The starting design is a minibinder of 83 residues that sets three helices against its target, a DUF3303 domain-containing protein from Syntrophoarchaeum.

Target sequence: MRRSETLINYINGGAVKYISRRDEMLFVIEISVAPERRDEIFERVKRWEFPEEVRTLAKVVKIGENAMILIVDVPDVSTLTKLTAPFSDIATFRISPALRWEDIKALMSGYNNPKTS

Starting design: MSKWKKLLENNKDELMKMFNEIAKKYGLSKQQKMNFIVTFVAMLKHDFSKKEAKKLLKIAVKSEFLTKEMAEGVFAMYEFVMQ

Predicted structure:
Amino acid sequence: MRRSETLINYINGGAVKYISRRDEMLFVIEISVAPERRDEIFERVKRWEFPEEVRTLAKVVKIGENAMILIVDVPDVSTLTKLTAPFSDIATFRISPALRWEDIKALMSGYNNPKTS
Amino acid sequence: MSKWKKLLENNKDELMKMFNEIAKKYGLSKQQKMNFIVTFVAMLKHDFSKKEAKKLLKIAVKSEFLTKEMAEGVFAMYEFVMQ
Repeated sequence: MRRSETLINYINGGAVKYISRRDEMLFVIEISVAPERRDEIFERVKRWEFPEEVRTLAKVVKIGENAMILIVDVPDVSTLTKLTAPFSDIATFRISPALRWEDIKALMSGYNNPKTS
Repeated sequence: MSKWKKLLENNKDELMKMFNEIAKKYGLSKQQKMNFIVTFVAMLKHDFSKKEAKKLLKIAVKSEFLTKEMAEGVFAMYEFVMQ
């Protein structure tokens, strides 16, 4: 059966998506803006070019809190500055490293002790 | 098995000892313990340089994901593994 070998080669040839999947570096970013600056940040976002190296897995707005949550995959920690610097004067950023549940689950199943890690 | 998982498994006993000592010393809550572990594993998974690790830890402290003391502990454990 040759389908698995052909798929593996094609997946490697489609490198950007599948290399990102294997090497993804995840962050949860909460962006908060004062109500009086909301119009300004919307106008700035319209003119801002989102960094092409950032893959957005989720983008949601917390209704009633003037806050946005992003889950992003970035190639390095320095890329986070490209997301924050254009808005650092009007927005507050809370950035948390994140792992997929599968990685957490694998860690938990590797231990006989009830402790986390 | 991936490189970071092998590294974690090969150093499991000492890493657990270091983590438990840090958690006891600073009285880490259950949430703080999880935040600590997520940060450490993220650095290990992505093979961070010392420079990258310091950048992440500064961001994590600024975001109140870690305390300064927790960040120092994460860095110490990371240096141990990556020496």

From the binder's first helix, W4 rests on target D103, while K12 and M16 meet target Y111. The second helix lies across target P97, A98 and L99, with binder K45 forming a salt bridge to target D103 and binder H46 reaching target E24 and M25. The third helix and the loop after it cover target F27 and the strand from R94 to P97. All structures and effects described here are computed, and none comes from a binding measurement. Each trial edits the template, meaning the best design so far.

## Trial 1: position 8

Changing L to I at position 8, in the first helix, is predicted to improve binding. The leucine only grazes target L107 and Y111, whereas the isoleucine packs against L107. The two side chains are equal in size, so the gain probably reflects a branching pattern that better fits this hydrophobic face of the target helix. I8 enters the template.

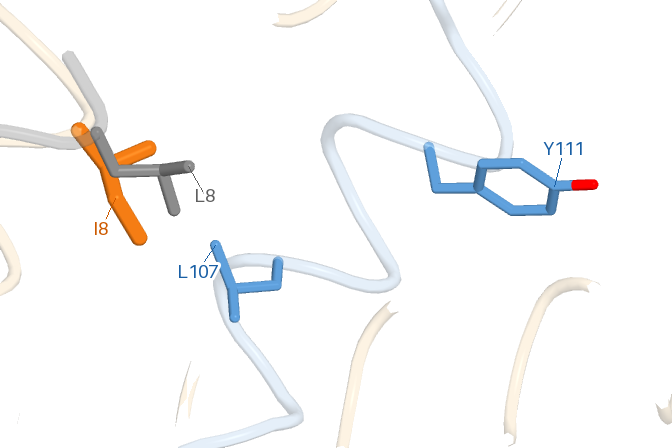
L to I at position 8, with the old side chain in gray, the new one in orange, and target L107 and Y111 in blue. Dashes in these pictures mark polar contacts in a single prediction; the description keeps to bonds found in a majority of the models.

## Trial 2: position 45

The edit of K to Y at position 45, in the second helix, is predicted to be strongly deleterious. The lysine forms a salt bridge with target D103, and the variant has no reliable modelled pose. Exchanging a flexible, positive side chain for a bulky neutral ring plausibly removes an electrostatic anchor. K45 stays.

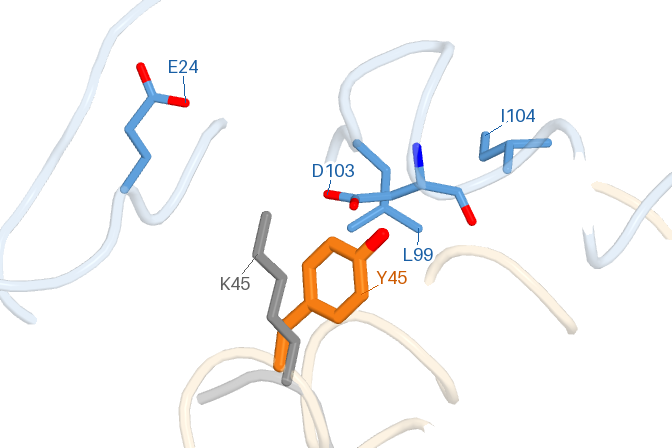
K to Y at position 45, overlaid on the template's pose, with target E24, L99, D103 and I104.

## Trial 3: position 65

The calculation disfavors F to L at position 65, in the loop after the third helix. The phenylalanine lies against target S96 and P97, but the leucine variant cannot be placed with confidence. Aromatic rings stack well on proline, and the smaller aliphatic side chain may be a poor substitute. The template keeps F65.

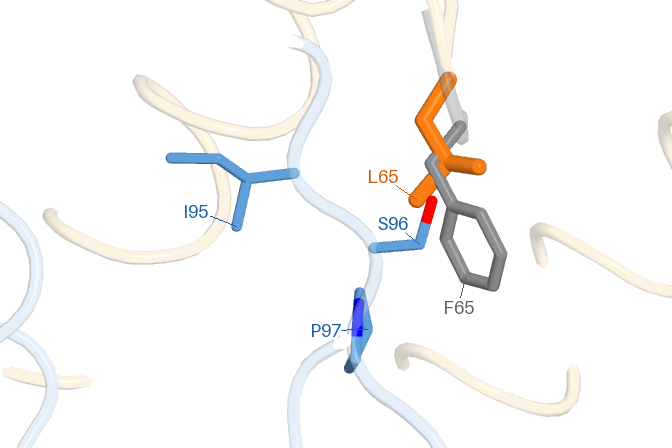
F to L at position 65, beside target I95, S96 and P97.

## Trial 4: position 64

In the same loop, E to W at position 64 is predicted to impair binding. The glutamate pairs with target R94, and the variant's pose is uncertain. Tryptophan can stack against arginine, but that option apparently does not repay the loss of a salt bridge. E64 is retained.

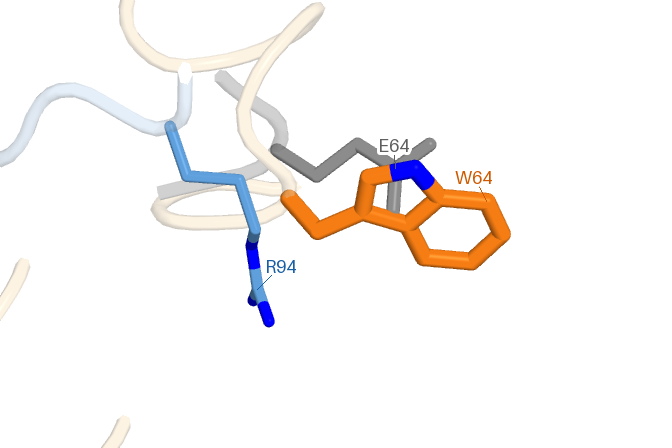
E to W at position 64, beside target R94.

## Trial 5: position 63

At the end of the third helix, S to D at position 63 is predicted to diminish binding sharply. The serine sits close against target R94 and I95, hydrogen bonding to the I95 backbone and, through its own backbone, to R94. No dependable pose emerges with aspartate. Despite the nearby arginine, a larger, charged group is probably hard to accommodate against the strand backbone. S63 remains.

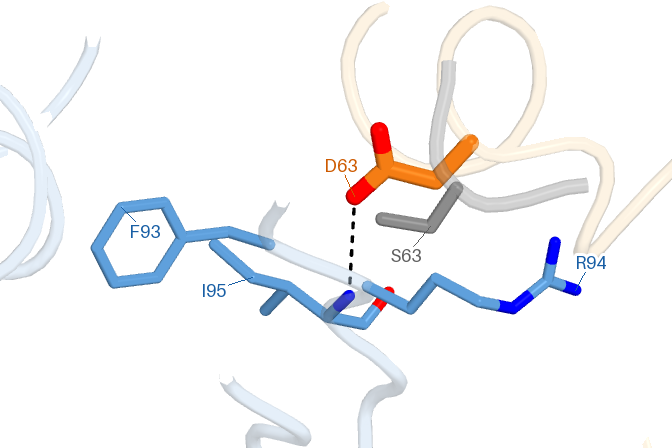
S to D at position 63, with target F93, R94 and I95.

## Trial 6: position 3

Changing K to M at position 3, early in the first helix, is predicted to be neutral. Neither residue holds a lasting contact with the target, which suggests that the added hydrophobic surface has no partner. Elsewhere, binder V38 loses its contact with target A98 at no evident cost. The edit is not carried forward.

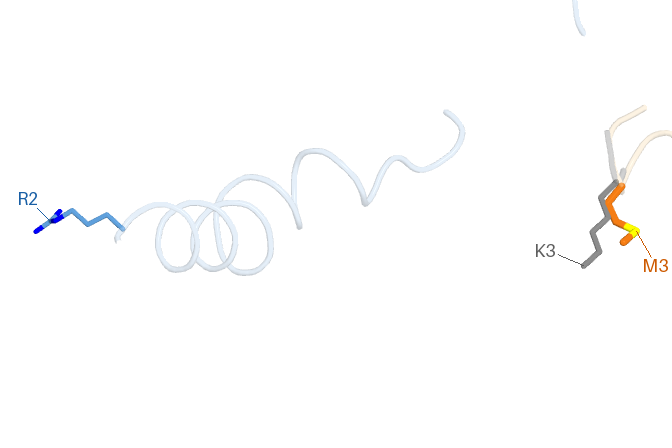
K to M at position 3, with target R2.

## Trial 7: position 5

The edit of K to Y at position 5, also in the first helix, is strongly disfavored by the calculation. The lysine only brushes target D103, yet the variant lacks a trustworthy pose. So light a contact does not explain the size of the effect, although a positive charge near this acidic residue may matter. K5 is kept.

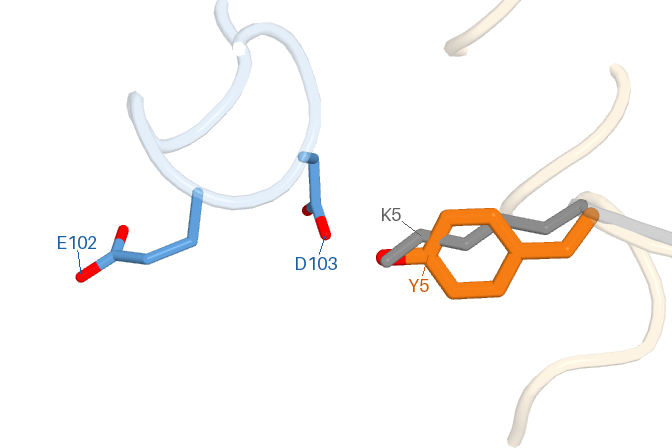
K to Y at position 5, overlaid on the template's pose, with target E102 and D103.

## Trial 8: position 13

Further along the first helix, D to Q at position 13 leaves predicted binding about the same. Neither side chain engages the target steadily, so removing the negative charge probably matters little to the interface. The template is unchanged.

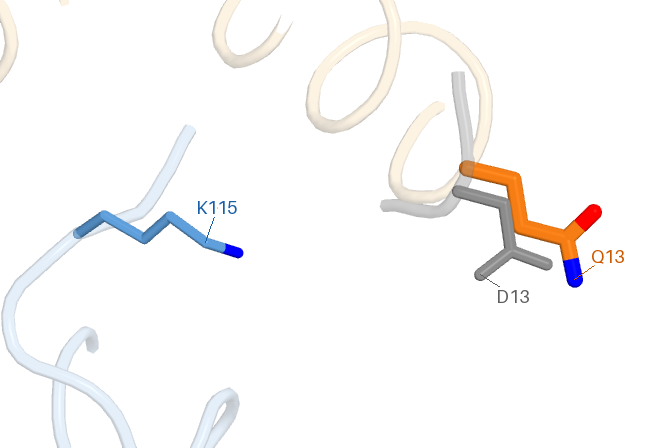
D to Q at position 13, with target K115.

## Trial 9: position 46

Changing H to N at position 46, in the second helix, is predicted to impair binding severely. The histidine hydrogen bonds to the backbone of target E24 and leans on target M25, while the variant's placement is unresolved. Asparagine can also form hydrogen bonds, but it may lack the reach and ring surface to serve both roles. H46 stays.

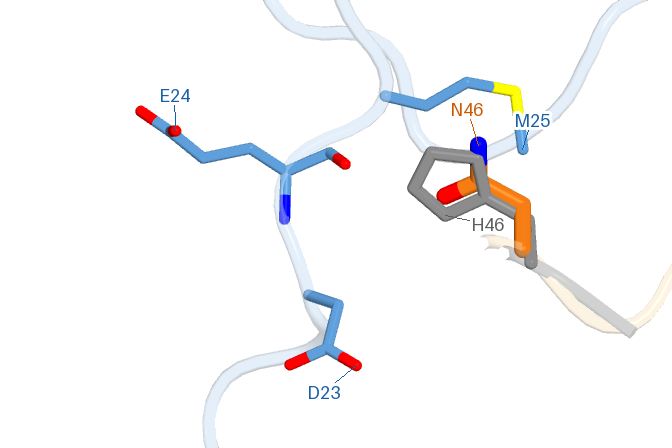
H to N at position 46, overlaid on the template's pose, with target D23, E24 and M25.

## Trial 10: position 42

The edit of A to F at position 42, in the second helix, is predicted to boost binding greatly. Alanine scarcely reaches target P97 and L99, whereas phenylalanine nestles among target M25, F27, P97 and A98. The ring appears to fill a hydrophobic hollow that a methyl group leaves mostly empty. Binder K45 also gains packing against target D103, while binder V38 loses touch with target A98. F42 joins I8 in the template.

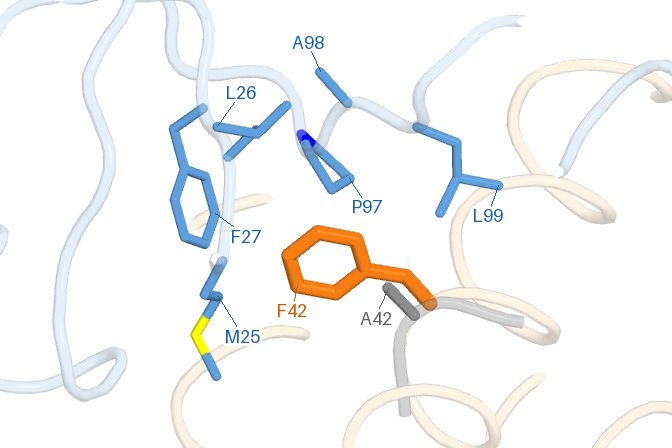
A to F at position 42, with target M25, L26, F27, P97, A98 and L99.

## Trial 11: position 37

The calculation is indifferent to I to V at position 37, in the second helix. The isoleucine skims target L107, and the valine instead meets target K115. Binder F19 also reaches that lysine, and binder S63 gains a backbone hydrogen bond to target R94. These extra contacts bring no clear advantage, and I37 remains.

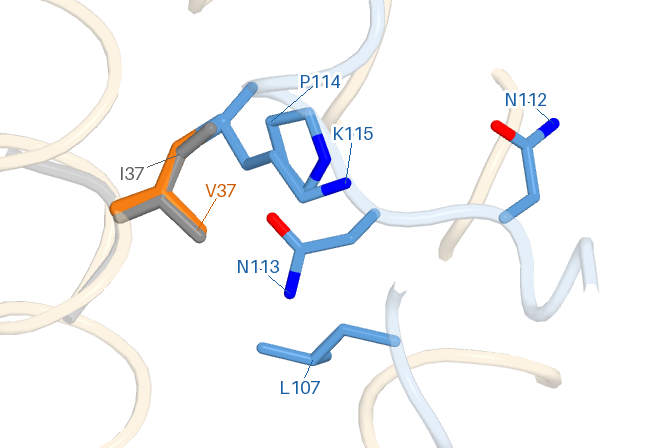
I to V at position 37, with target L107 and N112 through K115.

## Trial 12: position 9

A charge reversal in the first helix, E to K at position 9, is predicted to be neutral. Neither residue has a stable partner on the target, which likely explains the tolerance. Elsewhere, binder F42 picks up target L26 and the backbone of binder S63 bonds to target R94, without apparent benefit. The template keeps E9.

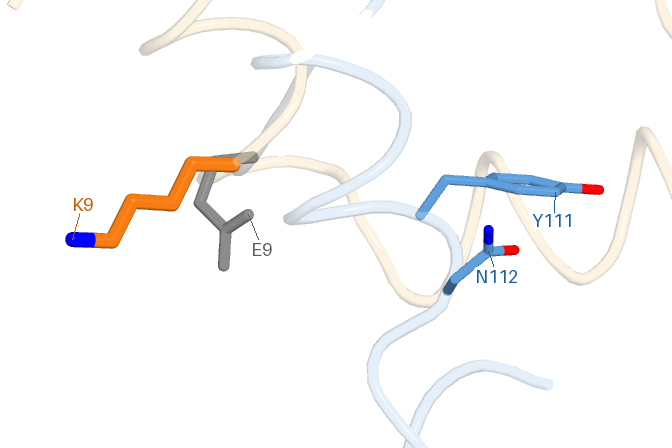
E to K at position 9, with target Y111 and N112.

## Trial 13: position 33

Changing K to M at position 33, early in the second helix, is predicted to be beneficial. The lysine makes no persistent contact, but the methionine settles against target Y111, and binder M16 gains a contact with the same ring. Flexible, nonpolar methionine suits aromatic surfaces, and the pair plausibly forms a small hydrophobic cluster around the tyrosine. M33 is carried forward with I8 and F42.

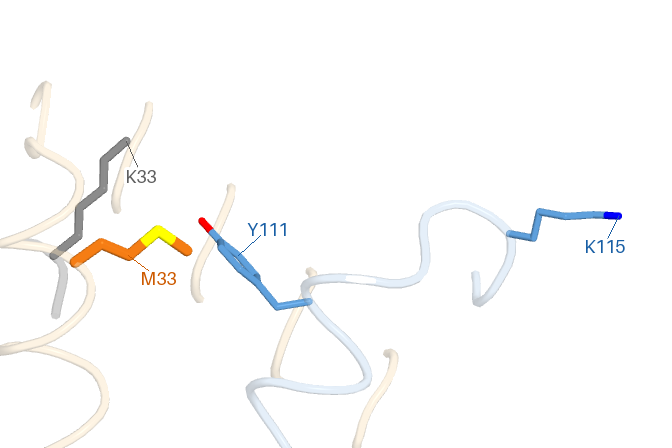
K to M at position 33, with target Y111 and K115.

## Trial 14: position 29

In the loop between the first two helices, S to T at position 29 has no clear effect on predicted binding. Both residues lie away from the target, so the extra methyl group presumably adds nothing to the interface. S29 stays.

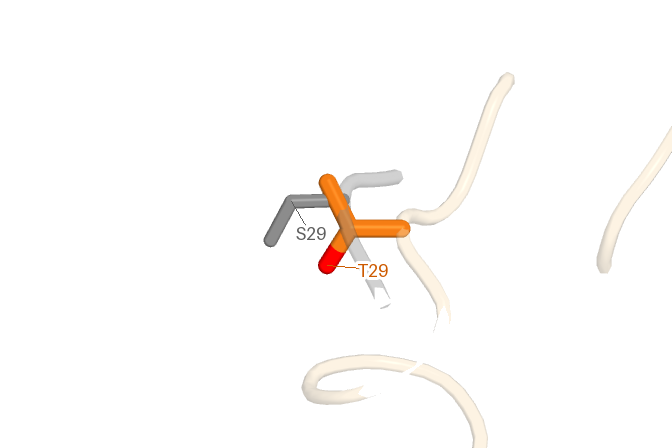
S to T at position 29, with no target residue near enough to be drawn.

## Trial 15: position 65

Repeated on the current template, F to L at position 65 is predicted to be strongly deleterious. Phenylalanine covers target S96 and P97, whereas leucine retains only P97, and the binder shifts on the target. Binder M34, V41 and L56 gain contacts with target Y111, L107 and V77, respectively, but binder I8 leaves target L107 and binder M16 leaves target Y111. Together with trial 3, this suggests that the ring helps to seat the whole binder. F65 is retained.

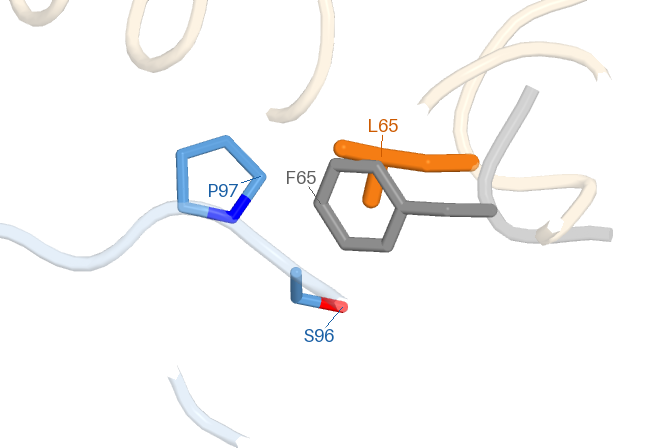
F to L at position 65, beside target S96 and P97.

## Trial 16: position 42

The edit of F to Y at position 42, in the second helix, is predicted to diminish binding greatly. The phenylalanine is surrounded by target M25, F27, P97, A98 and L99, and the tyrosine variant yields no convincing pose. Its added hydroxyl may clash or be buried without a hydrogen-bonding partner. Alanine thus seems too small for this site, and tyrosine too long or too polar. F42 stays.

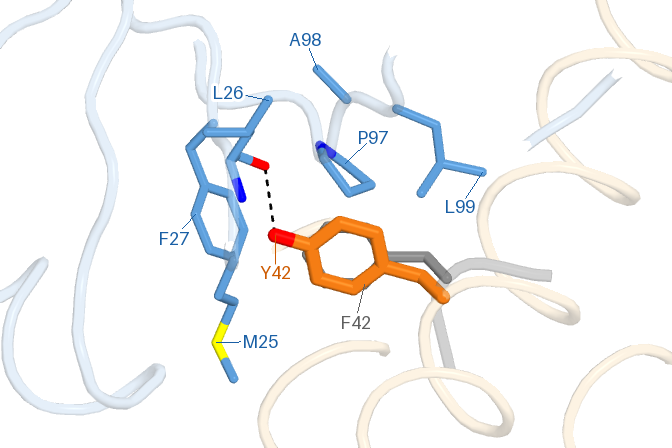
F to Y at position 42, with target M25, L26, F27, P97, A98 and L99.

## The resulting design and the target's preferences

The best design overall combines L to I at position 8, K to M at position 33 and A to F at position 42. It is predicted to bind far better than the starting design, and its interface is modelled with confidence.

Final design: MSKWKKLIENNKDELMKMFNEIAKKYGLSKQQMMNFIVTFVFMLKHDFSKKEAKKLLKIAVKSEFLTKEMAEGVFAMYEFVMQ

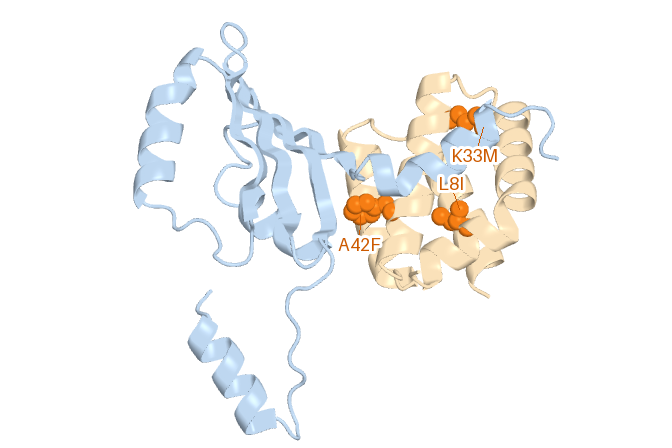
The final complex, with the target in pale blue, the binder in pale orange, and the side chains that differ from the start as orange spheres.

The predictions favor a binder with a closely fitted hydrophobic center. Phenylalanine at position 42 gives the largest gain, occupying the site lined by target M25, F27 and P97 through L99. A second phenylalanine, at position 65, covers target S96 and P97. On the target helix, L107 and Y111 are well served by nonpolar partners, namely isoleucine at binder position 8 and methionine at position 33.

Around this center, the predictions favor keeping the binder's polar anchors: positive K5 and K45 opposite target D103, negative E64 opposite target R94, small S63 against the target strand, and H46 beside target M25. Each was tested with only one alternative, so other residues may also fit. The substitutions to avoid are aromatics in place of those charges, aspartate at 63, asparagine at 46, leucine at 65 and tyrosine at 42. The edits tried at binder positions 3, 9, 13, 29 and 37 make little difference to predicted binding.